Designing a nanobody against a DUF1311 protein

The target is a DUF1311 domain-containing protein from Paracoccaceae.

Target sequence: MRLAVLTAAVGLALSGAAAAQDIDFDIQPTLDCIEEAPRSDHRPICVGEAAQACVRRLRGAGPVDISLCMEQETRYWARRMETALDAMEEKAKAADEAFAKTEMAEKVPFELTEDLALMQTAWEDWREKRCAFEAMLHRGTPDASLAAAWCMVRRTGAQALFLERAVAQD

Starting nanobody, numbered sequentially: QVQLQESGGGLVQPGGSLRLSCAASGDVSEIYRVGWYRQSPGKQRELVATINEKGNAVHVYSVKGRFTISRENAKNAWYLQMNSLKPEDTGVYYCHARGYGRPGSWGQGTQVTVSS

Backbone model:
Amino acid sequence: MRLAVLTAAVGLALSGAAAAQDIDFDIQPTLDCIEEAPRSDHRPICVGEAAQACVRRLRGAGPVDISLCMEQETRYWARRMETALDAMEEKAKAADEAFAKTEMAEKVPFELTEDLALMQTAWEDWREKRCAFEAMLHRGTPDASLAAAWCMVRRTGAQALFLERAVAQD
Amino acid sequence: QVQLQESGGGLVQPGGSLRLSCAASGDVSEIYRVGWYRQSPGKQRELVATINEKGNAVHVYSVKGRFTISRENAKNAWYLQMNSLKPEDTGVYYCHARGYGRPGSWGQGTQVTVSS
């Protein structure tokens, strides 16, 4: 057992040589905040709690390690967002099929599936521009990349929560 | 990073067909959704169609029934089959790949011209 891995893991604790290489990310602080939120429209304020907790565990970290913490929560929200988008697409297809059979179909020539795709596309373009602008407020400093990374966490989490609410609506 | 390369554009008469291809290289496991977009002269770039990891596709109304987005998992490639082309379909067509935690990647575009 005292194997080579466990030689590295003998350090189990694994007092890694550099804190920058041991990003310890746990989404739970964000989820706990959301579960405690008094109303569903307050949940977006919780986005980023896990990334901040990840950052607080760093010692001597530079902007790259801080951005990695933020990227981990962004990846979490991107997965939830895509799952919600897929679910909403399925609901939208069914709703469009049902609406097409009603007398109102001639009066409303729009489809929910197209509106969903157009909205999400516009949101992605907006997020890119918004986060670039926030980075440019810090141009020429190390904070530019951090501002962009934080913006990505906040915008992506908010959109994921919005799409999940849309999926839940009857 | 993901790199995208479009191909298959060209000049075609109204009513004709073209098939666009988008090939991805680099960190292709990051890609969870690909879209085709087009930009007509003097207009903003607009969505044409998207497809997710499971192959579920959505097409905008103006191309529904004429265009089909698809993917070929073995080649990390996506396609846009364009049938019954109209002059209004003229523009530069771009593929766009979305990855987790990072801004999406764009190809350089391929020209489609529908003219008599």

All structures and binding effects here are computed predictions rather than measurements.

The first step is G101K, in CDR3, where the binder's Gly101 grazes the target's Glu71, Thr74, Arg75 and Ala78. The mutant is predicted to bind far less avidly than the starting design, so glycine stays. No reliable pose emerges, though a long, positive side chain may be unwelcome so near Arg75.

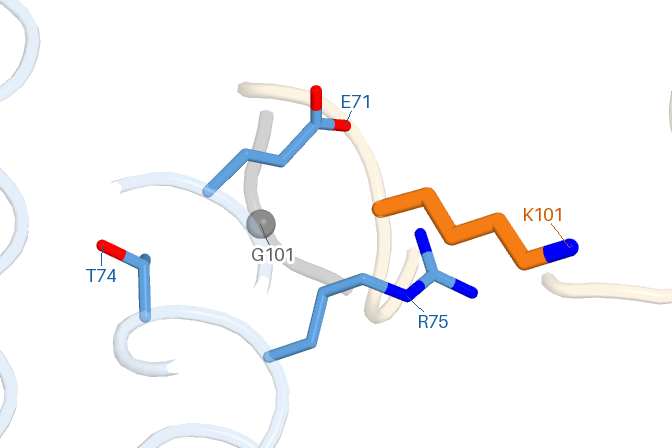
G101K overlaid on the earlier pose, with the old residue gray, the new one orange and target Glu71, Thr74 and Arg75 blue. These views use one predicted model apiece and draw its polar contacts as dashes; the discussion ignores those that don't recur across predictions.

Next comes N56S, in CDR2, where Asn56 only brushes the target's Glu90. The mutant outbinds the starting design in the prediction and becomes the best design so far. Ser56 hydrogen-bonds to target Glu90 and Lys93, suggesting that its shorter side chain fits this helix better. The binder's Arg98 also gains a salt bridge to target Glu82.

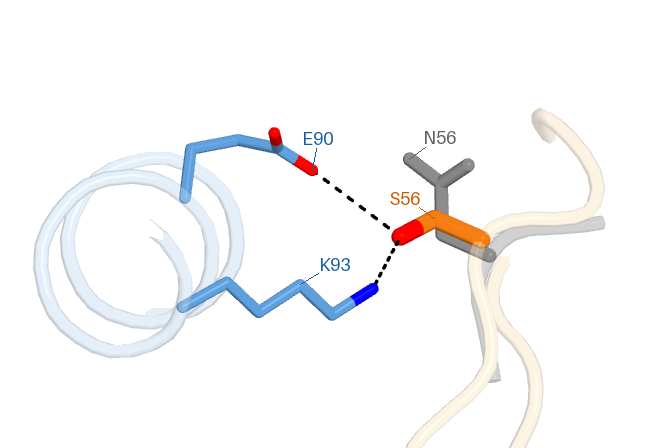
N56S with target Glu90 and Lys93.

Now consider R33K+T50N. Arg33, in CDR1, forms salt bridges with target Glu82, Asp86 and Glu89 and rests against Leu85, while Thr50, in CDR2, just reaches Glu89. If the pair is introduced, the predicted verdict is severe impairment, so neither is kept. The mutant cannot be placed with confidence. Losing arginine's reach may matter, but the two effects cannot be separated.

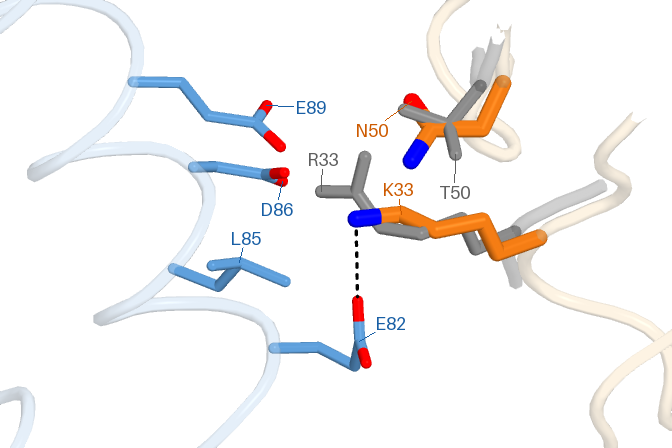
R33K+T50N with target Glu82, Leu85, Asp86 and Glu89.

A57W enlarges a CDR2 residue that makes a backbone hydrogen bond to target Lys93. This binder is expected to bind less avidly than the best design so far, and alanine stays. The backbone bond survives, so the contacts do not explain the loss.

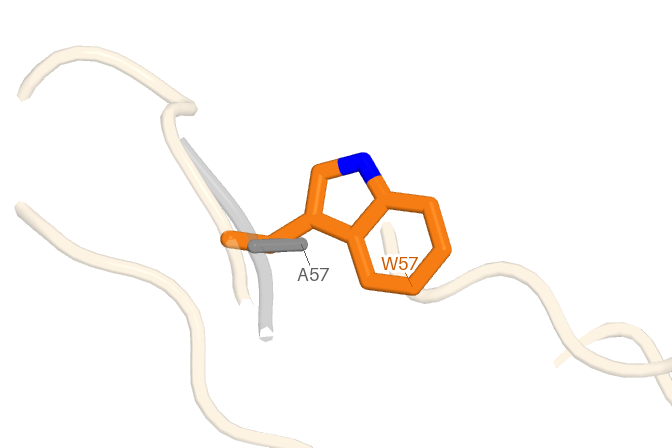
A57W in close-up.

R98S+R102S replaces two CDR3 arginines. Arg98 forms salt bridges with target Glu82 and Glu124, and Arg102 with target Glu71. The double mutant is predicted to outbind the best design so far and is carried forward. Ser98 hydrogen-bonds to Glu124, and Ser102 skims target Arg127 and Met152. The binder's Pro103 now packs against Met152, while its Tyr100 loses a backbone hydrogen bond to target Arg75. Smaller side chains may let the loop settle differently, though neither mutation can be credited alone.

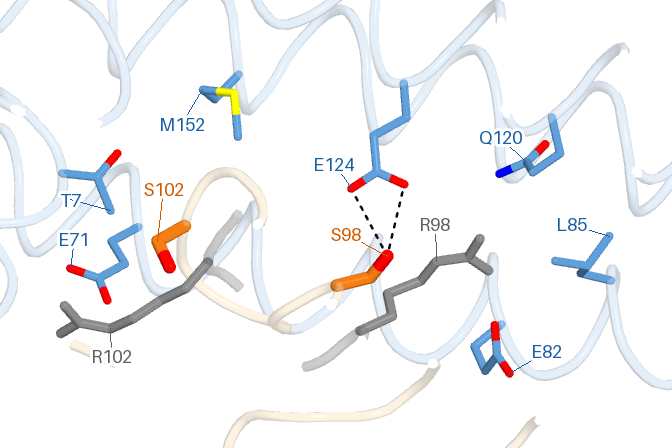
R98S+R102S with target residues including Glu71, Glu82, Glu124 and Met152.

R33N changes only the binder's Arg33, which still engages target Glu82, Leu85, Asp86 and Glu89. The computed verdict is a large impairment, and arginine is retained. Asn33 makes no lasting contact, and the binder's Glu53 now lies near the similarly charged Glu82. Asparagine is probably too short to reach Leu85 and cannot offset the surrounding negative charge.

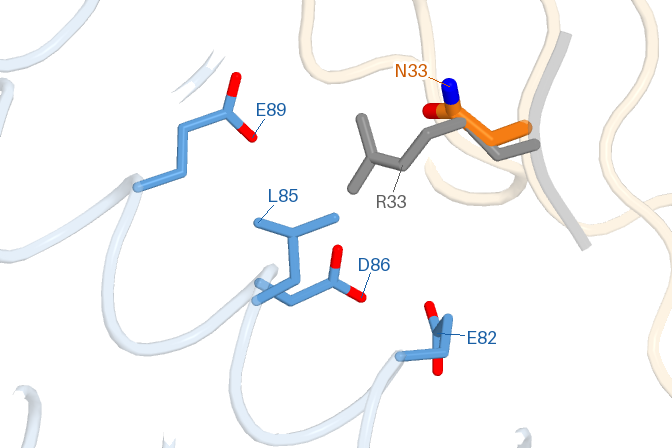
R33N with target Glu82, Leu85, Asp86 and Glu89.

The next step is V58L, in CDR2, where valine packs against target Glu89. The mutant is predicted to bind less avidly than the best design so far and is set aside. Leu58 leans on target Thr113 instead, which suggests that branching farther from the backbone sacrifices useful packing on Glu89.

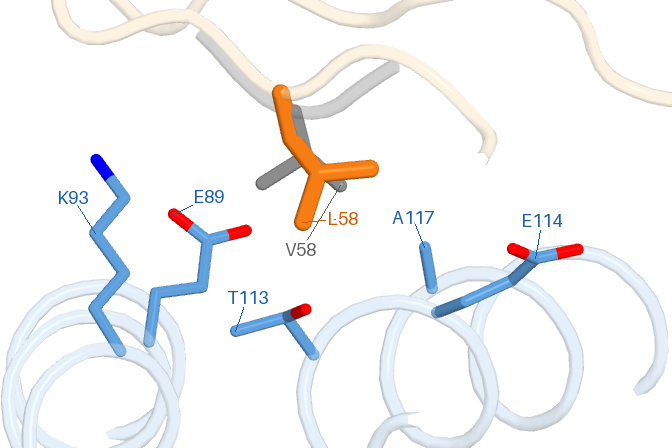
V58L with target Glu89, Lys93, Thr113, Glu114 and Ala117.

E53R reverses the charge of a CDR2 residue with no consistent target contact. In the model, this binder outbinds the best design so far and replaces it. Arg53 only grazes target Glu82, but the binder's Tyr100 gains packing and a hydrogen bond there, while its Arg33 gives up that salt bridge. Removing a negative charge beside an acidic patch plausibly helps.

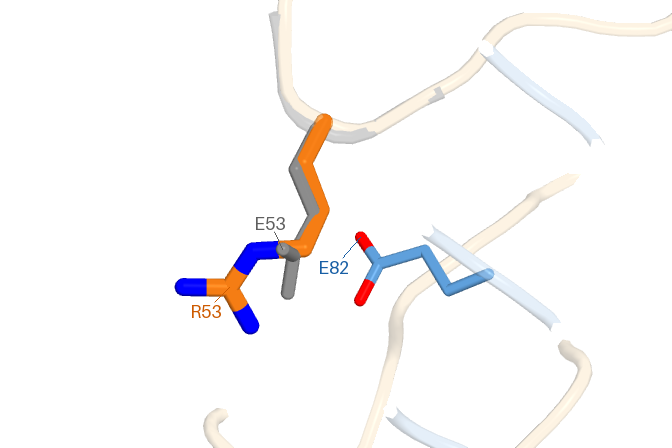
E53R with target Glu82.

In V58I+G99I, the binder's Val58 starts against target Glu89 and Thr113, while Gly99, in CDR3, has no regular partner. The predicted verdict is improvement, and both mutations are kept. Ile58 preserves valine's contacts and adds target Ala117. Ile99 finds no steady contact, and the binder's Arg53 comes near the like-charged target Arg79. Isoleucine may extend valine's fit by keeping its branching, but this step does not isolate it.

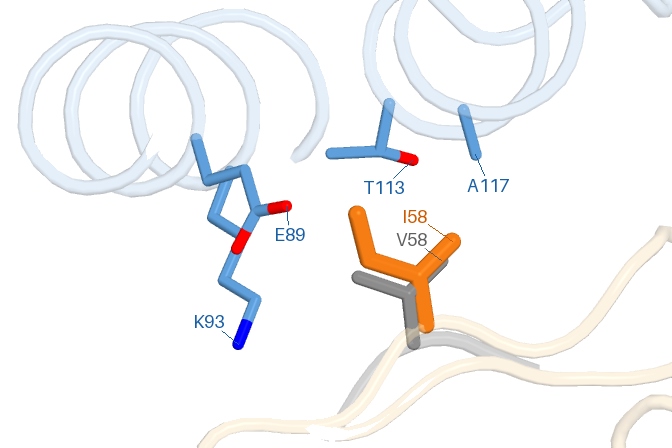
V58I with target Glu89, Lys93, Thr113 and Ala117.

Y32F+R33Y alters neighbors in CDR1. Tyr32 lies against target Glu82, and Arg33 rests on target Leu85 while pairing with Asp86 and Glu89. This binder is expected to bind about as avidly as the best design so far, and is not adopted. Phe32 packs against target Met81 and Glu82, and Tyr33 keeps Leu85 without the salt bridges. Elsewhere, some packing is gained and hydrogen bonds to target Glu90 and Thr121 are lost. Set beside R33N, this suggests that covering Leu85 may matter more than charge, although Phe32 could be compensating.

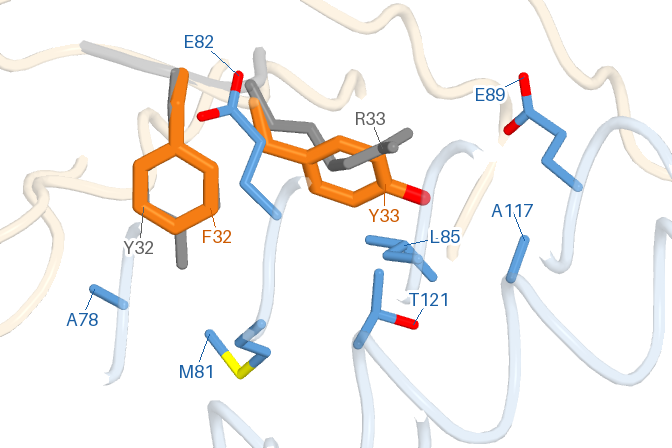
Y32F+R33Y with target residues including Met81, Glu82, Leu85 and Glu89.

E30W replaces the CDR1 glutamate that forms a salt bridge with target Arg75. The mutant is computed to underperform the best design so far, so glutamate stays. Trp30 lies against Arg75, but packing seems a poor substitute for the charge pair.

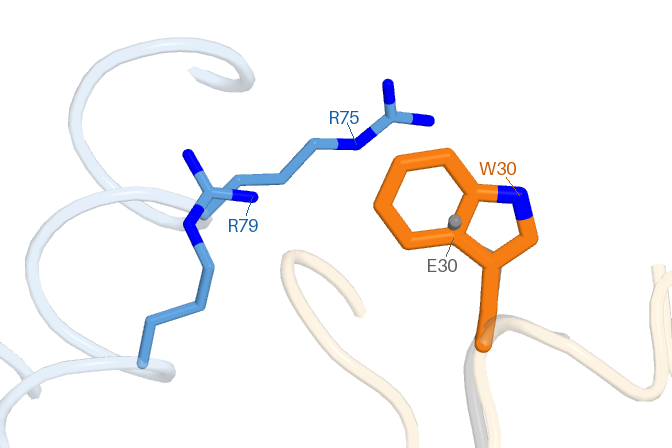
E30W with target Arg75 and Arg79.

Now take I58W+G104N. The binder's Ile58 contacts target Glu89, Thr113 and Ala117, and Gly104, in CDR3, brushes target Glu124. If both are introduced, the predicted verdict is impairment, and they are dropped. Trp58 trades Glu89 for target Glu114, while Asn104 only skims target Glu124 and Arg127. The binder's Leu47, Ala57 and Val60 lose their contacts with target Leu118, Lys93 and Glu114, respectively. The bulky ring may displace its neighbors, though Asn104 could contribute.

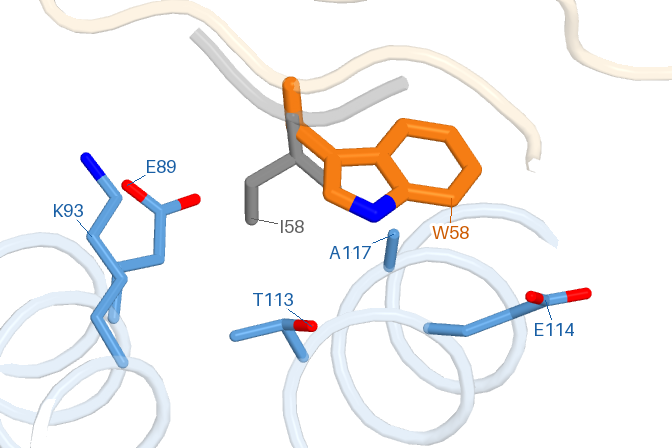
I58W with target Glu89, Lys93, Thr113, Glu114 and Ala117.

Y32F+A57K changes the binder's Tyr32, which rests on target Glu82, and Ala57, with its backbone bond to target Lys93. By prediction, this binder should hold the target about as avidly as the best design so far, which stands. Phe32 again adds target Met81, and Lys57 keeps the backbone bond. The binder's His96 gains packing on target Glu124, but Asn52 loses packing on target Asp86 and Ser56 its bond to target Glu90. Gains and losses may cancel.

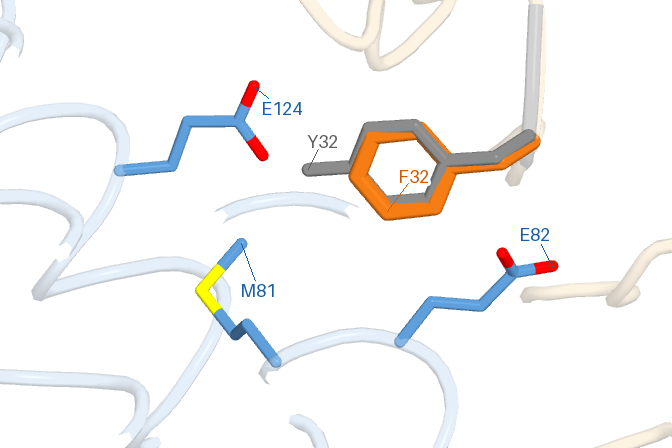
Y32F with target Met81, Glu82 and Glu124.

E30R+G101E rearranges charges around target Arg75, which the binder's Glu30 pairs with and its Gly101 lightly touches. The mutant is predicted to underperform the best design so far and is discarded. Glu101 forms a salt bridge with Arg75, but Arg30 brings a positive charge close to it. Repulsion may outweigh the new bridge, or losing glycine may itself be costly.

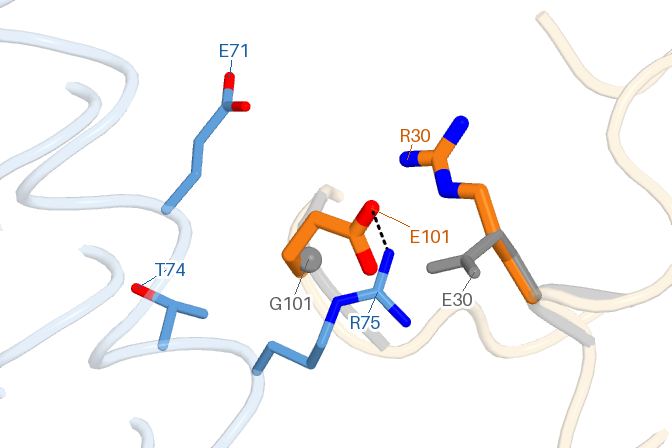
E30R+G101E with target Glu71, Thr74 and Arg75.

R53Y replaces the binder's Arg53, which by now forms a salt bridge with target Glu82 while lying near Arg79. The modelled verdict is impairment, so arginine remains. Tyr53 packs against Glu82, and the binder's Tyr100 loses its hydrogen bond there. Its Arg33 loses the bridge to target Asp86 and regains Glu82, while its Lys54 picks up Asp86. A positive side chain at position 53 seems to support this network better.

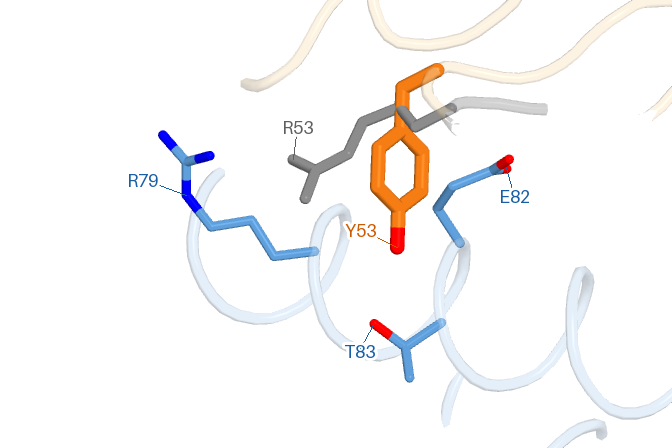
R53Y with target Arg79, Glu82 and Thr83.

The best design overall carries E53R+N56S+V58I+R98S+G99I+R102S. It is predicted to bind far better than the start, with a confidently modelled interface.

Final sequence: QVQLQESGGGLVQPGGSLRLSCAASGDVSEIYRVGWYRQSPGKQRELVATINRKGSAIHVYSVKGRFTISRENAKNAWYLQMNSLKPEDTGVYYCHASIYGSPGSWGQGTQVTVSS

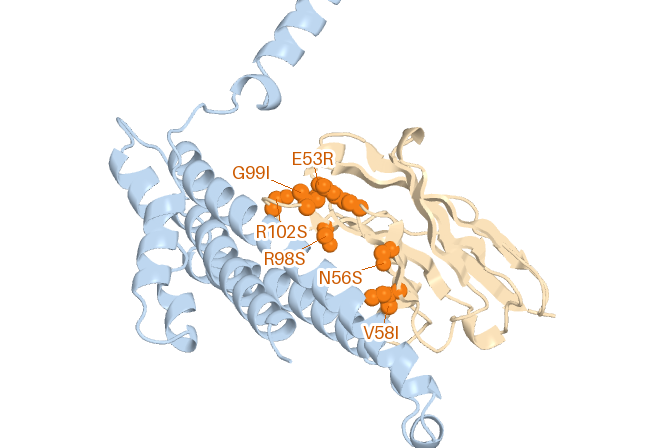
The final complex, with the target pale blue, the binder pale orange and the mutated side chains as orange spheres.

The predictions favor a binder that offers Glu30 to target Arg75, Arg53 and Tyr100 to target Glu82, and a small hydrogen-bonding Ser56 to target Glu90 and Lys93. Binder position 33 needs a side chain that reaches target Leu85, as arginine or, alongside Phe32, tyrosine does. Position 58 suits a beta-branched hydrophobic residue that stays against target Glu89, and positions 98 and 102 together favor serines over arginines. The framework's Tyr37, Leu47, Val60, Tyr61 and Lys64, never varied here, contact the target between Glu111 and Thr121. The predictions argue against asparagine at 33, tyrosine at 53, leucine at 58, lysine at 101, and tryptophan at 30, 57 and probably 58.